Biochemist: The target is an HPr family phosphocarrier protein from Eubacteriales: MYSVEISVNNATGLHARPAAQLVGKAQKFSSKLIIHYNGKQADIKSIISVLAAGIKSGSVVTLEAEGSDEVEAANAIKELIESFTD

The starting antibody Fv has heavy (HC) and light (LC) chains, each numbered sequentially: VH: EVQLVESGGDLVKPGGSLKLSCAASGFTIEDDLMSWVRQTPDKRLEWVATINVLVDLIYYPDTVKGRFTISRDNAKNTLYLQMSSLKSEDTAMYYCTRMELPRGRPTLAIPYWGQGTSVTVSS VL: NIMMTQSPSSLAVSAGEKVTMNCKSSQSLLREMSGKNVLAWYQQKPGQSPKLLIYWASTRYSGVPDRFTGSGSGTDFTLTISSVQTEDLAVYYCHQQLSSDQSTFGGGTKLEIK

This is the structural model for those sequences.
């Protein structure tokens, strides 16, 4: 298992197009990918799960990755989320 | 005004194939979560396919997986449902549906429904 | 799969009466990170497509009259019509989308007006 902290700094947070892009990227990895915030969880391979989580601009979340590509997956997802500019 | 107009419903025999279309107007389908939902003769509603057209993430329930294919043609602003190996249980009114992905929080529901197209699978 | 159970299956009331109908899910629909229940209610009048009434368990969709109220949390949800009108003759469905590969509807509650 591998964990990273991710800052969600874009104006919309993980809604709309950022949510779709996140889920699309996450689906390319075999690892289980779960975001944790305030003791609660969201599966980032599900677009409904991400949208329902309501992760807003200014949030700091923990991504847990577990699987054969866990380090690559976690780092790629962190880079993607922190690159959103909208 | 957002409109979804389904077509292509017909009477077909078991084992047959059919392609449904959904012509969209009042929006461009590139940023939406679009689905097909069917209503069986006993009035039960069943989800059958979803596509996020931005990243082409496609989902099916087990009841239709491997038999149904959702697709789209962005140039025609049209959603499709290709159905094969049809069974009597597939008899239903098929609705094209939409949930927009706004900058704010989406409804996580189905605010837009077409009028439906009728499919009957019978010997 | 999340099972959605609606009750009653049908009921008949006079115009002006209060109506309550229930929806129960086999799993919690509360998304604790957002504090919202992801549950919707639809109205389907005879010969028409379903129309969205309520989303997030209690938020009325645009254009929905104030007499329609959604409430509840977790696994137990209620749609209330405070003063039924003759045009409210319909079947009412609850609906959940817990994940992208799962979406289920209740069996419906048929409302008739005397």
């Amino acid at each position: 298992m591998y964990s990273v902290e991710i800052s969600v700094n874009n104006a919309t947070g993980l809604h709309a197009r950022p949510a779709a892009q996140l889920v699309g990227k996450a689906q390319k990895f075999s690892s289980k990918l779960i975001i944790h915030y305030n003791g609660k969880q969201a599966d980032i391979k599900s677009i409904i799960s991400v949208l329902a989580a309501g992760i807003k601009s200014g949030s700091v979340v923990t991504l847990e990755a577990e699987g054969s590509d866990e380090v690559e997956a976690a780092n790629a997802i962190k880079e993607l989320i922190e690159s959103f500019t909208d | 005004e957002v409109q979804l107009v389904e077509s292509g419903g017909d009477l077909v025999k078991p084992g047959g194939s059919l392609k449904l279309s959904c012509a969209a107007s009042g929006f461009t389908i590139e940023d939406d979560l679009m689905s097909w939902v069917r209503q069986t003769p006993d009035k039960r509603l069943e989800w059958v396919a979803t596509i996020n057209v931005l990243v082409d993430l496609i989902y099916y329930p087990d009841t239709v997986k491997g038999r149904f294919t959702i697709s789209r043609d962005n140039a025609k602003n049209t959603l499709y449902l290709q159905m094969s190996s049809l069974k009597s249980e597939d008899t239903a009114m098929y609705y094209c549906t939409r949930m927009e992905l706004p900058r704010g929080r989406p409804t996580l529901a189905i605010p837009y429904w077409g009028q439906g197209t009728s499919v009957t699978v019978s010997s | 799969n999340i099972m959605m159970t609606q009750s009653p299956s049908s009921l008949a009331v006079s115009a002006g009466e209060k109506v309550t109908m229930n929806c129960k899910s086999s799993q919690s629909l509360l998304r604790e990170m957002s504090g919202k229940n992801v549950l919707a209610w639809y109205q389907q009048k005879p010969g028409q497509s379903p129309k969205l009434l309520i989303y997030w368990a209690s938020t009325r969709y645009s254009g929905v009259p104030d007499r329609f109220t959604g409430s509840g949390s977790g696994t137990d949800f209620t749609l209330t019509i405070s003063s039924v009108q003759t045009e409210d003759l319909a079947v009412y469905y609850c609906h959940q989308q817990l994940s992208s590969d799962q979406s289920t509807f209740g069996g419906g509650t048929k409302l008739e007006i005397k």

Structural biologist: Every structure and effect here comes from a computed prediction of the interface, not from measurement.

Biochemist: What does HC V55P+R103Y do?

Structural biologist: Computed binding goes down sharply. In the parent, HC Val55 in CDR-H2 rests against target Gly24, while HC Arg103 in CDR-H3 grazes the target's His15 loop. Proline may distort CDR-H2, but the candidate has no reliable pose, and neither mutation can be singled out.

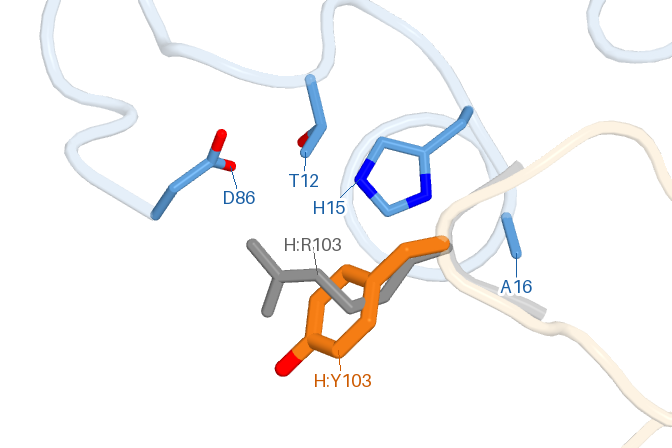
HC R103Y near target Thr12, His15, Ala16 and Asp86, with the old side chain gray, the new one orange and target residues blue. Each close-up shows one of several predicted models, with close polar atoms joined by dashes; the text counts only contacts that most of the models share.

Biochemist: And HC R105L + LC S34D?

Structural biologist: That is computed to be strongly unfavorable. HC Arg105 has no stable target contact, but LC Ser34 in CDR-L1 hydrogen-bonds to the backbone of target Ala52. Aspartate cannot donate a hydrogen bond as serine does, which may matter, though the new complex is too uncertain to read.

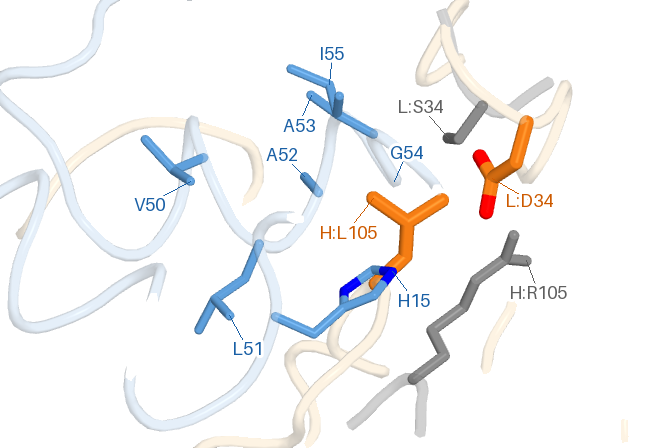
HC R105L + LC S34D overlaid on the parent's pose, near target His15 and Val50 through Ile55.

Biochemist: How does HC V55S+R103G fare?

Structural biologist: Computed binding drops steeply, with no dependable placement on the target. Serine puts a hydroxyl where valine meets the target helix at Gly24, and glycine may loosen CDR-H3. Either could contribute.

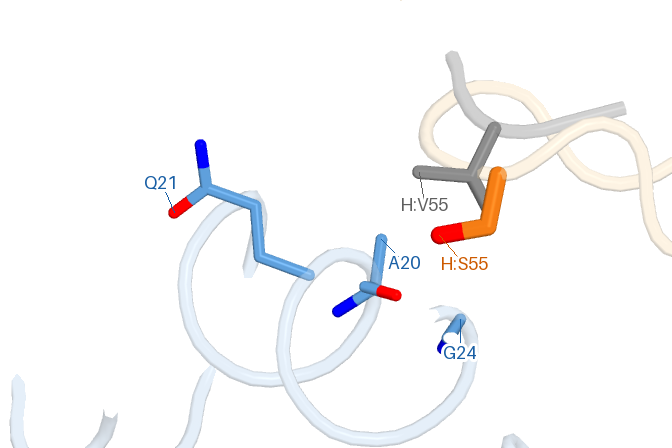
HC V55S overlaid on the parent's pose, beside target Ala20, Gln21 and Gly24.

Biochemist: What about HC V55S + LC S100F?

Structural biologist: It too is computed to be very unfavorable, and its pose is unresolved. Besides repeating the CDR-H2 mutation, it replaces LC Ser100 in CDR-L3, which hydrogen-bonds with target Ser46 and the backbone of Ile47 and Ile48. A phenyl ring offers that backbone no polar partner.

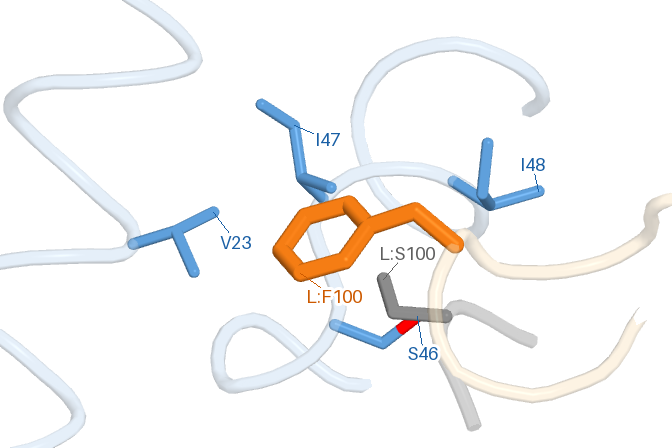
LC S100F overlaid on the parent's pose, with target Val23, Ser46, Ile47 and Ile48.

Biochemist: What happens with HC D31S + LC S100L?

Structural biologist: Computed binding goes far down. HC Asp31 in CDR-H1 forms a salt bridge with target Arg17, and serine lacks the charge for it. Leucine removes the LC Ser100 hydroxyl. Losing both polar groups is a plausible cause, but there is no trustworthy pose to check.

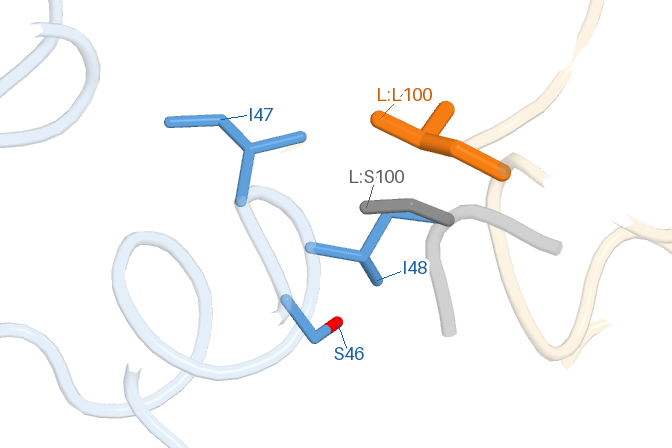
LC S100L beside target Ser46, Ile47 and Ile48.

Biochemist: And LC M33D+S100W?

Structural biologist: The pair is computed to be highly unfavorable, leaving the binding mode uncertain. LC Met33 lies against target Tyr37, Lys40, Gln41, Ala53 and Ile55, a surface that short, charged aspartate probably covers poorly. Tryptophan is another hydrophobic replacement for LC Ser100, though none comes alone.

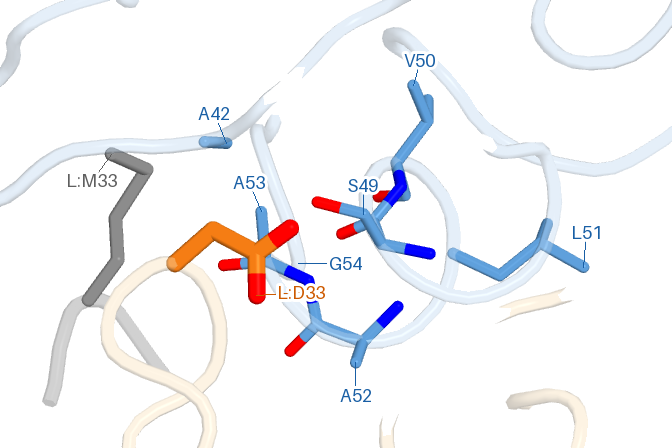
LC M33D overlaid on the parent's pose, near target Ala42 and Ser49 through Gly54.

Biochemist: What comes of HC L54R+V55T?

Structural biologist: Computed binding falls heavily, and no clear pose emerges. HC Leu54 sits against target Arg17 and Ala20, so an arginine there might be repelled by Arg17. Threonine keeps valine's branched shape but adds polarity beside target Gly24.

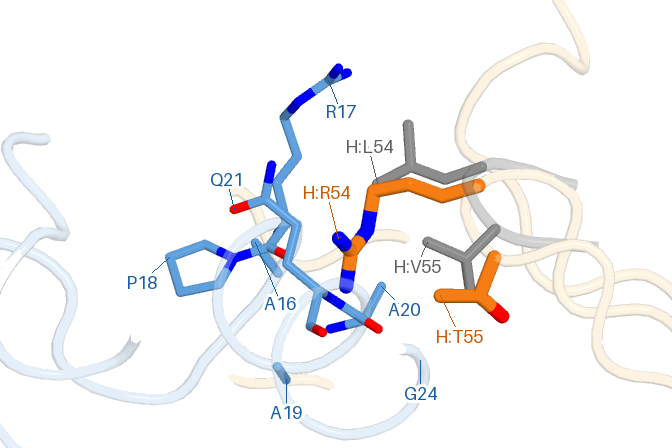
HC L54R+V55T overlaid on the parent's pose, with target Ala16 through Gln21 and Gly24.

Biochemist: How about HC P102L+G104Q?

Structural biologist: Computed binding goes down. HC Pro102 only brushes target Ala16, whereas leucine presses against Ala16 and Arg17. Glutamine loses the faint contact of HC Gly104 with target His15, and LC Ser100 loses its bond to the target's Ile47 backbone. The added packing may come at the cost of fit elsewhere.

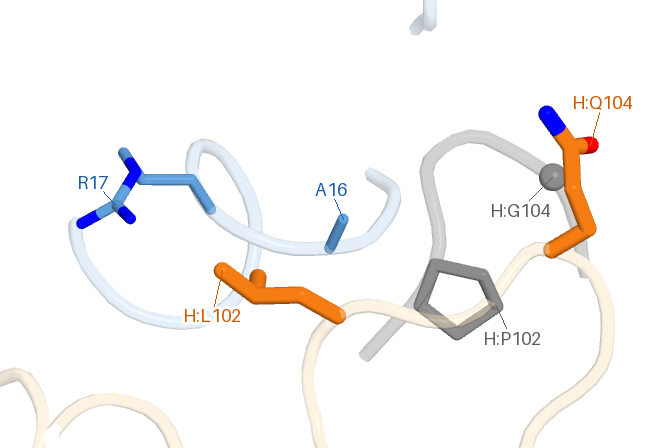
HC P102L+G104Q with target Ala16 and Arg17.

Biochemist: What does HC L33V+Y59F give?

Structural biologist: It is computed to be strongly unfavorable. HC Leu33 contacts target Ile47, which valine may not reach. HC Tyr59 skims target Val23, Gln27 and Lys45, and phenylalanine removes its hydroxyl. Without a credible pose, the size of the loss is unexplained.

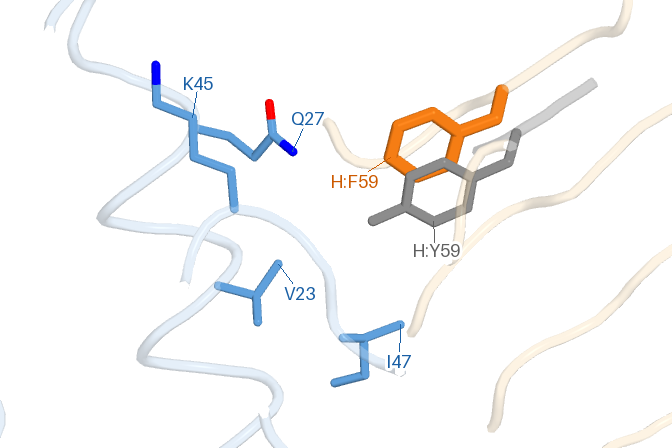
HC Y59F near target Val23, Gln27, Lys45 and Ile47.

Biochemist: And HC G104R + LC R31H?

Structural biologist: Computed binding goes up sharply, and this candidate becomes the parent. LC Arg31 simply leans on target Ala52. Histidine hydrogen-bonds to the side chain and backbone of target Ser49 and fits against Ser49, Ala52 and Ala53. HC Leu108 and LC Leu98 also gain packing with target Ile48, although LC Ser34 and Ser100 each give up a hydrogen bond.

HC Arg104 finds no steady partner, so the compact, polar ring against this helix looks the likelier cause, but the mutations are not separated.

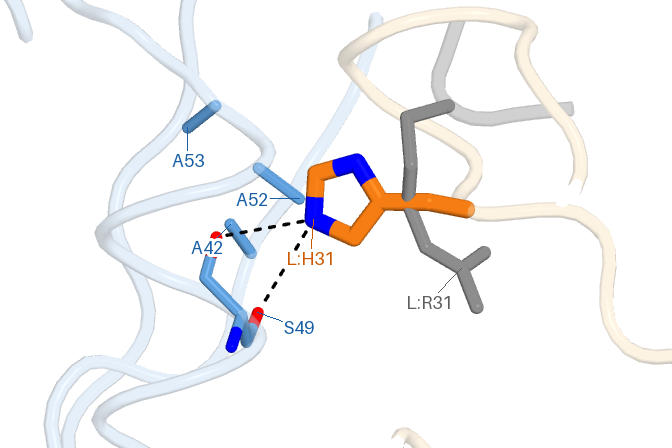
LC R31H with target Ala42, Ser49, Ala52 and Ala53.

Biochemist: What does HC D31Y+L108M do to that parent?

Structural biologist: It sends computed binding far down. Tyrosine gives up the HC Asp31 salt bridge and hardly reaches target Arg17. Methionine keeps the contacts of HC Leu108 with target Ile48 and Leu51 but loses Ala52. Together with HC D31S, this suggests that the negative charge matters, though both come with another mutation.

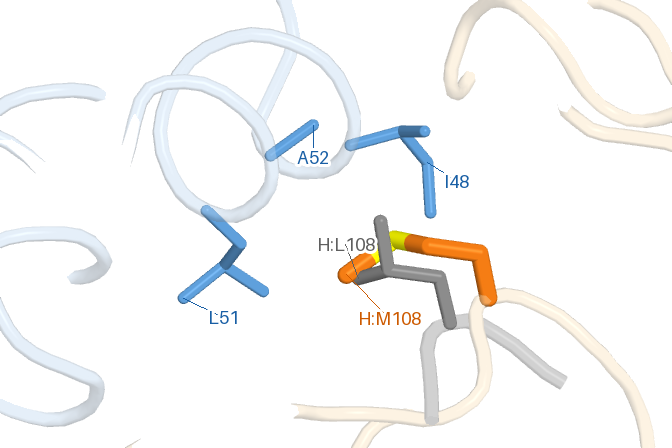
HC L108M with target Ile48, Leu51 and Ala52.

Biochemist: What about HC E30W+L54D?

Structural biologist: Computed binding is about unchanged, so the parent stays. HC Glu30 has a salt bridge to target Arg17, which tryptophan replaces with packing. HC Leu54 lies against target Arg17, Ala20 and Gln21, and aspartate exchanges that for a salt bridge to Arg17. The positions seem to trade roles, since arginine offers both a charge and a surface to rest against.

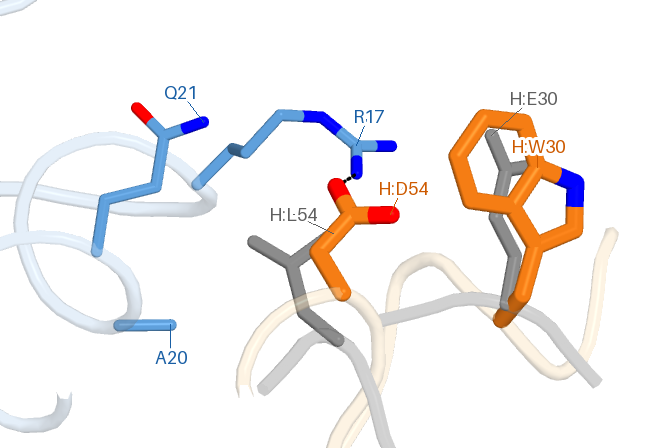
HC E30W+L54D with target Arg17, Ala20 and Gln21.

Biochemist: How does HC N52D + LC D101N turn out?

Structural biologist: It is computed to be unfavorable. In this parent, LC Asp101 hydrogen-bonds to target Ser46 and the backbone of Ile47 and Ile48. Asparagine loses those bonds and reaches the target's Lys45 backbone instead. Backbone amides at the start of a helix often favor a carboxylate, which could explain the loss. Meanwhile, HC Asn52 just grazes target Ala20, and aspartate brings a charge near nonpolar Ala20 and Ile47.

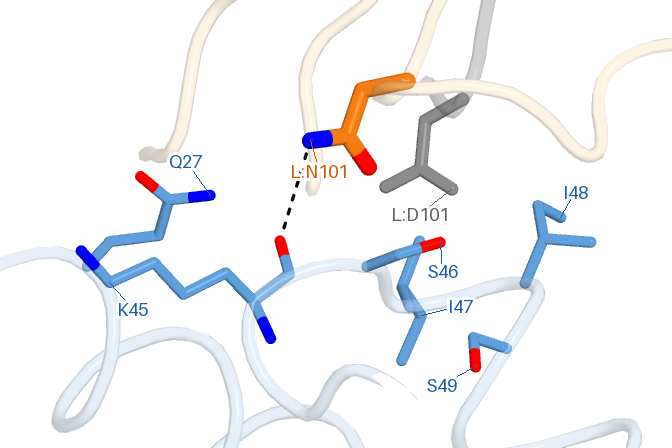
LC D101N with target Gln27 and Lys45 through Ser49.

Biochemist: And HC P102L+P106D?

Structural biologist: Computed binding goes down a long way. HC Pro106 lightly touches target Leu51, while aspartate packs there and hydrogen-bonds to target His15. HC Leu102, like the proline it replaces, makes only glancing contact. However, HC Leu101 comes off target Ala16, LC Leu98 comes off target Ile48, and LC Asp101 loses its bond to target Ser46. Replacing both prolines may reshape CDR-H3 enough to outweigh the local gain.

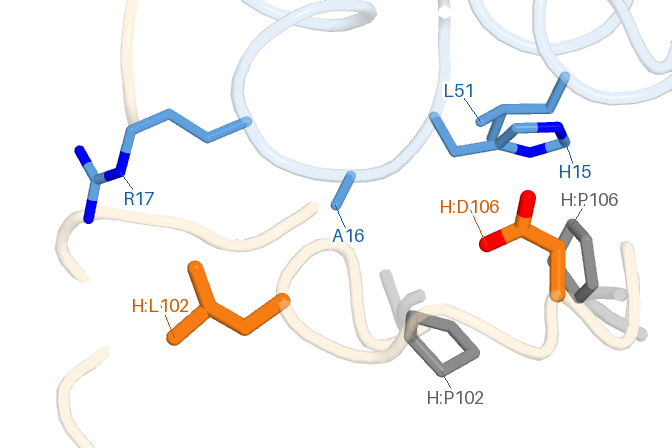
HC P102L+P106D with target His15, Ala16, Arg17 and Leu51.

Biochemist: What happens with HC V55K+L101I?

Structural biologist: Computed binding holds roughly level, and the parent is kept. Lysine drops the contact of HC Val55 with target Gly24, and isoleucine meets target Leu51 where HC Leu101 meets Ala16. HC Asp31 gains contacts with target Ala16 and the Arg17 backbone, perhaps compensating. So HC Val55 is replaceable in this setting, despite the earlier losses.

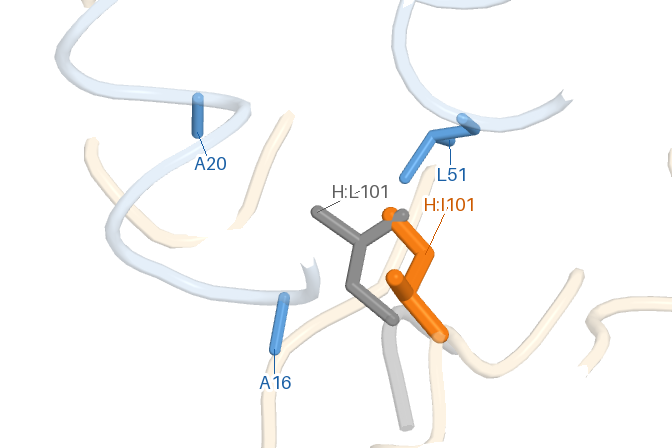
HC L101I with target Ala16, Ala20 and Leu51.

Biochemist: How about HC N52L+P102G?

Structural biologist: That is computed to be favorable, and both mutations carry forward. Where HC Asn52 scarcely reaches target Ala20, leucine nestles against Ala20, Val23 and Ile47, a nonpolar patch that appears to suit it better than asparagine or aspartate. HC Gly102 still only brushes target Ala16, but neighboring HC Leu101 gains a backbone-to-backbone hydrogen bond with that residue, possibly through glycine's flexibility. Either mutation could help offset the lost bond between LC Asp101 and target Ser46.

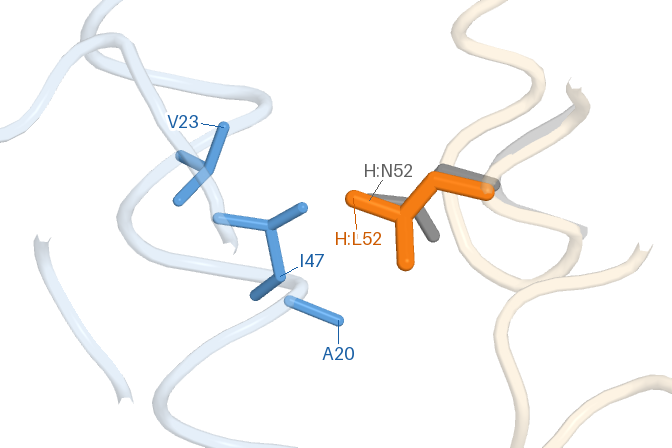
HC N52L with target Ala20, Val23 and Ile47.

Biochemist: And HC R105P + LC S100E?

Structural biologist: Computed binding goes up, making this the new parent. LC Ser100 by now only skims the target. Glutamate hydrogen-bonds to target Ser46 and the backbone of Ile47 and Ile48, and packs along them. It plausibly caps the start of that helix, as phenylalanine, leucine and tryptophan cannot.

Neither arginine nor proline at HC 105 holds a target contact, yet the backbone of HC Leu101, Gly102 and Arg103 now hydrogen-bonds to target His15. Proline may therefore contribute by setting the loop's shape.

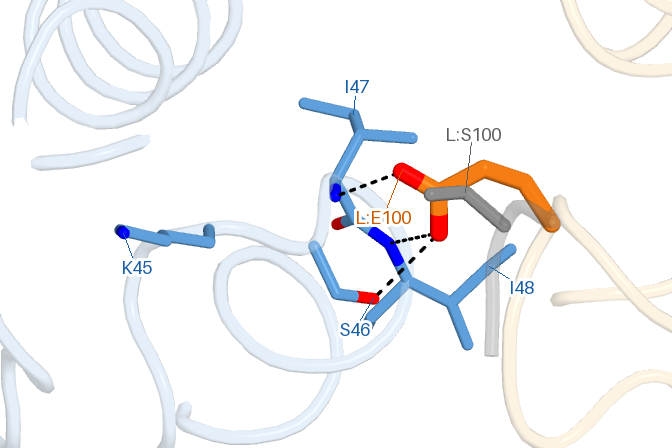
LC S100E with target Lys45, Ser46, Ile47 and Ile48.

Biochemist: Which design is best overall?

Structural biologist: The one carrying HC N52L+P102G+G104R+R105P and LC R31H+S100E. Its computed binding is far above the start's, and its interface is confidently predicted.

Its sequence is: VH: EVQLVESGGDLVKPGGSLKLSCAASGFTIEDDLMSWVRQTPDKRLEWVATILVLVDLIYYPDTVKGRFTISRDNAKNTLYLQMSSLKSEDTAMYYCTRMELGRRPPTLAIPYWGQGTSVTVSS VL: NIMMTQSPSSLAVSAGEKVTMNCKSSQSLLHEMSGKNVLAWYQQKPGQSPKLLIYWASTRYSGVPDRFTGSGSGTDFTLTISSVQTEDLAVYYCHQQLSEDQSTFGGGTKLEIK

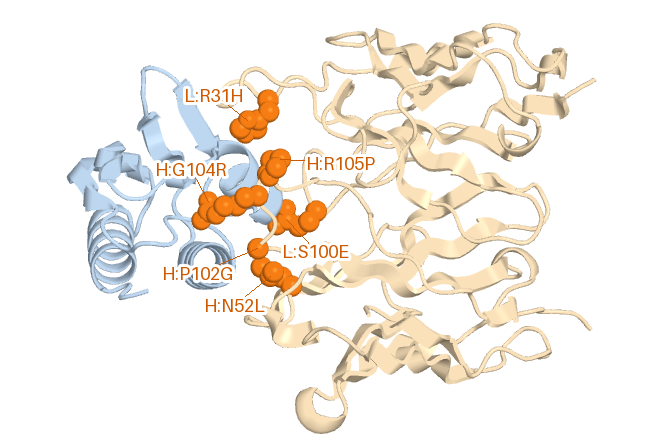
The whole final complex, with the target pale blue, the binder pale orange and side chains that differ from the start as orange spheres.

Biochemist: What does this target want from a binder?

Structural biologist: The mutations all come in pairs, so individual preferences are inferences. The predictions favor a carboxylate at HC 31 for target Arg17, and another in CDR-L3, here LC Glu100, for target Ser46 and the backbone just after it.

They also favor nonpolar cover for the target's helices: HC Leu33 and Leu52 over the patch formed by Ala20, Val23 and Ile47, and HC Leu108 over Ile48, Leu51 and Ala52. Compact LC His31 suits target Ala52 and Ala53, while long LC Met33 reaches the target's strand residues around Tyr37 and Lys40. In CDR-H3, HC Gly102, Pro105 and Pro106 accompany a shape that presents backbone to target His15 and Ala16.

The predictions disfavor candidates that remove those carboxylates, put a hydrophobic side chain at LC 100 or leucine at HC 102, bring arginine to HC 54 beside target Arg17, or place aspartate at LC 33, HC 52 or HC 106.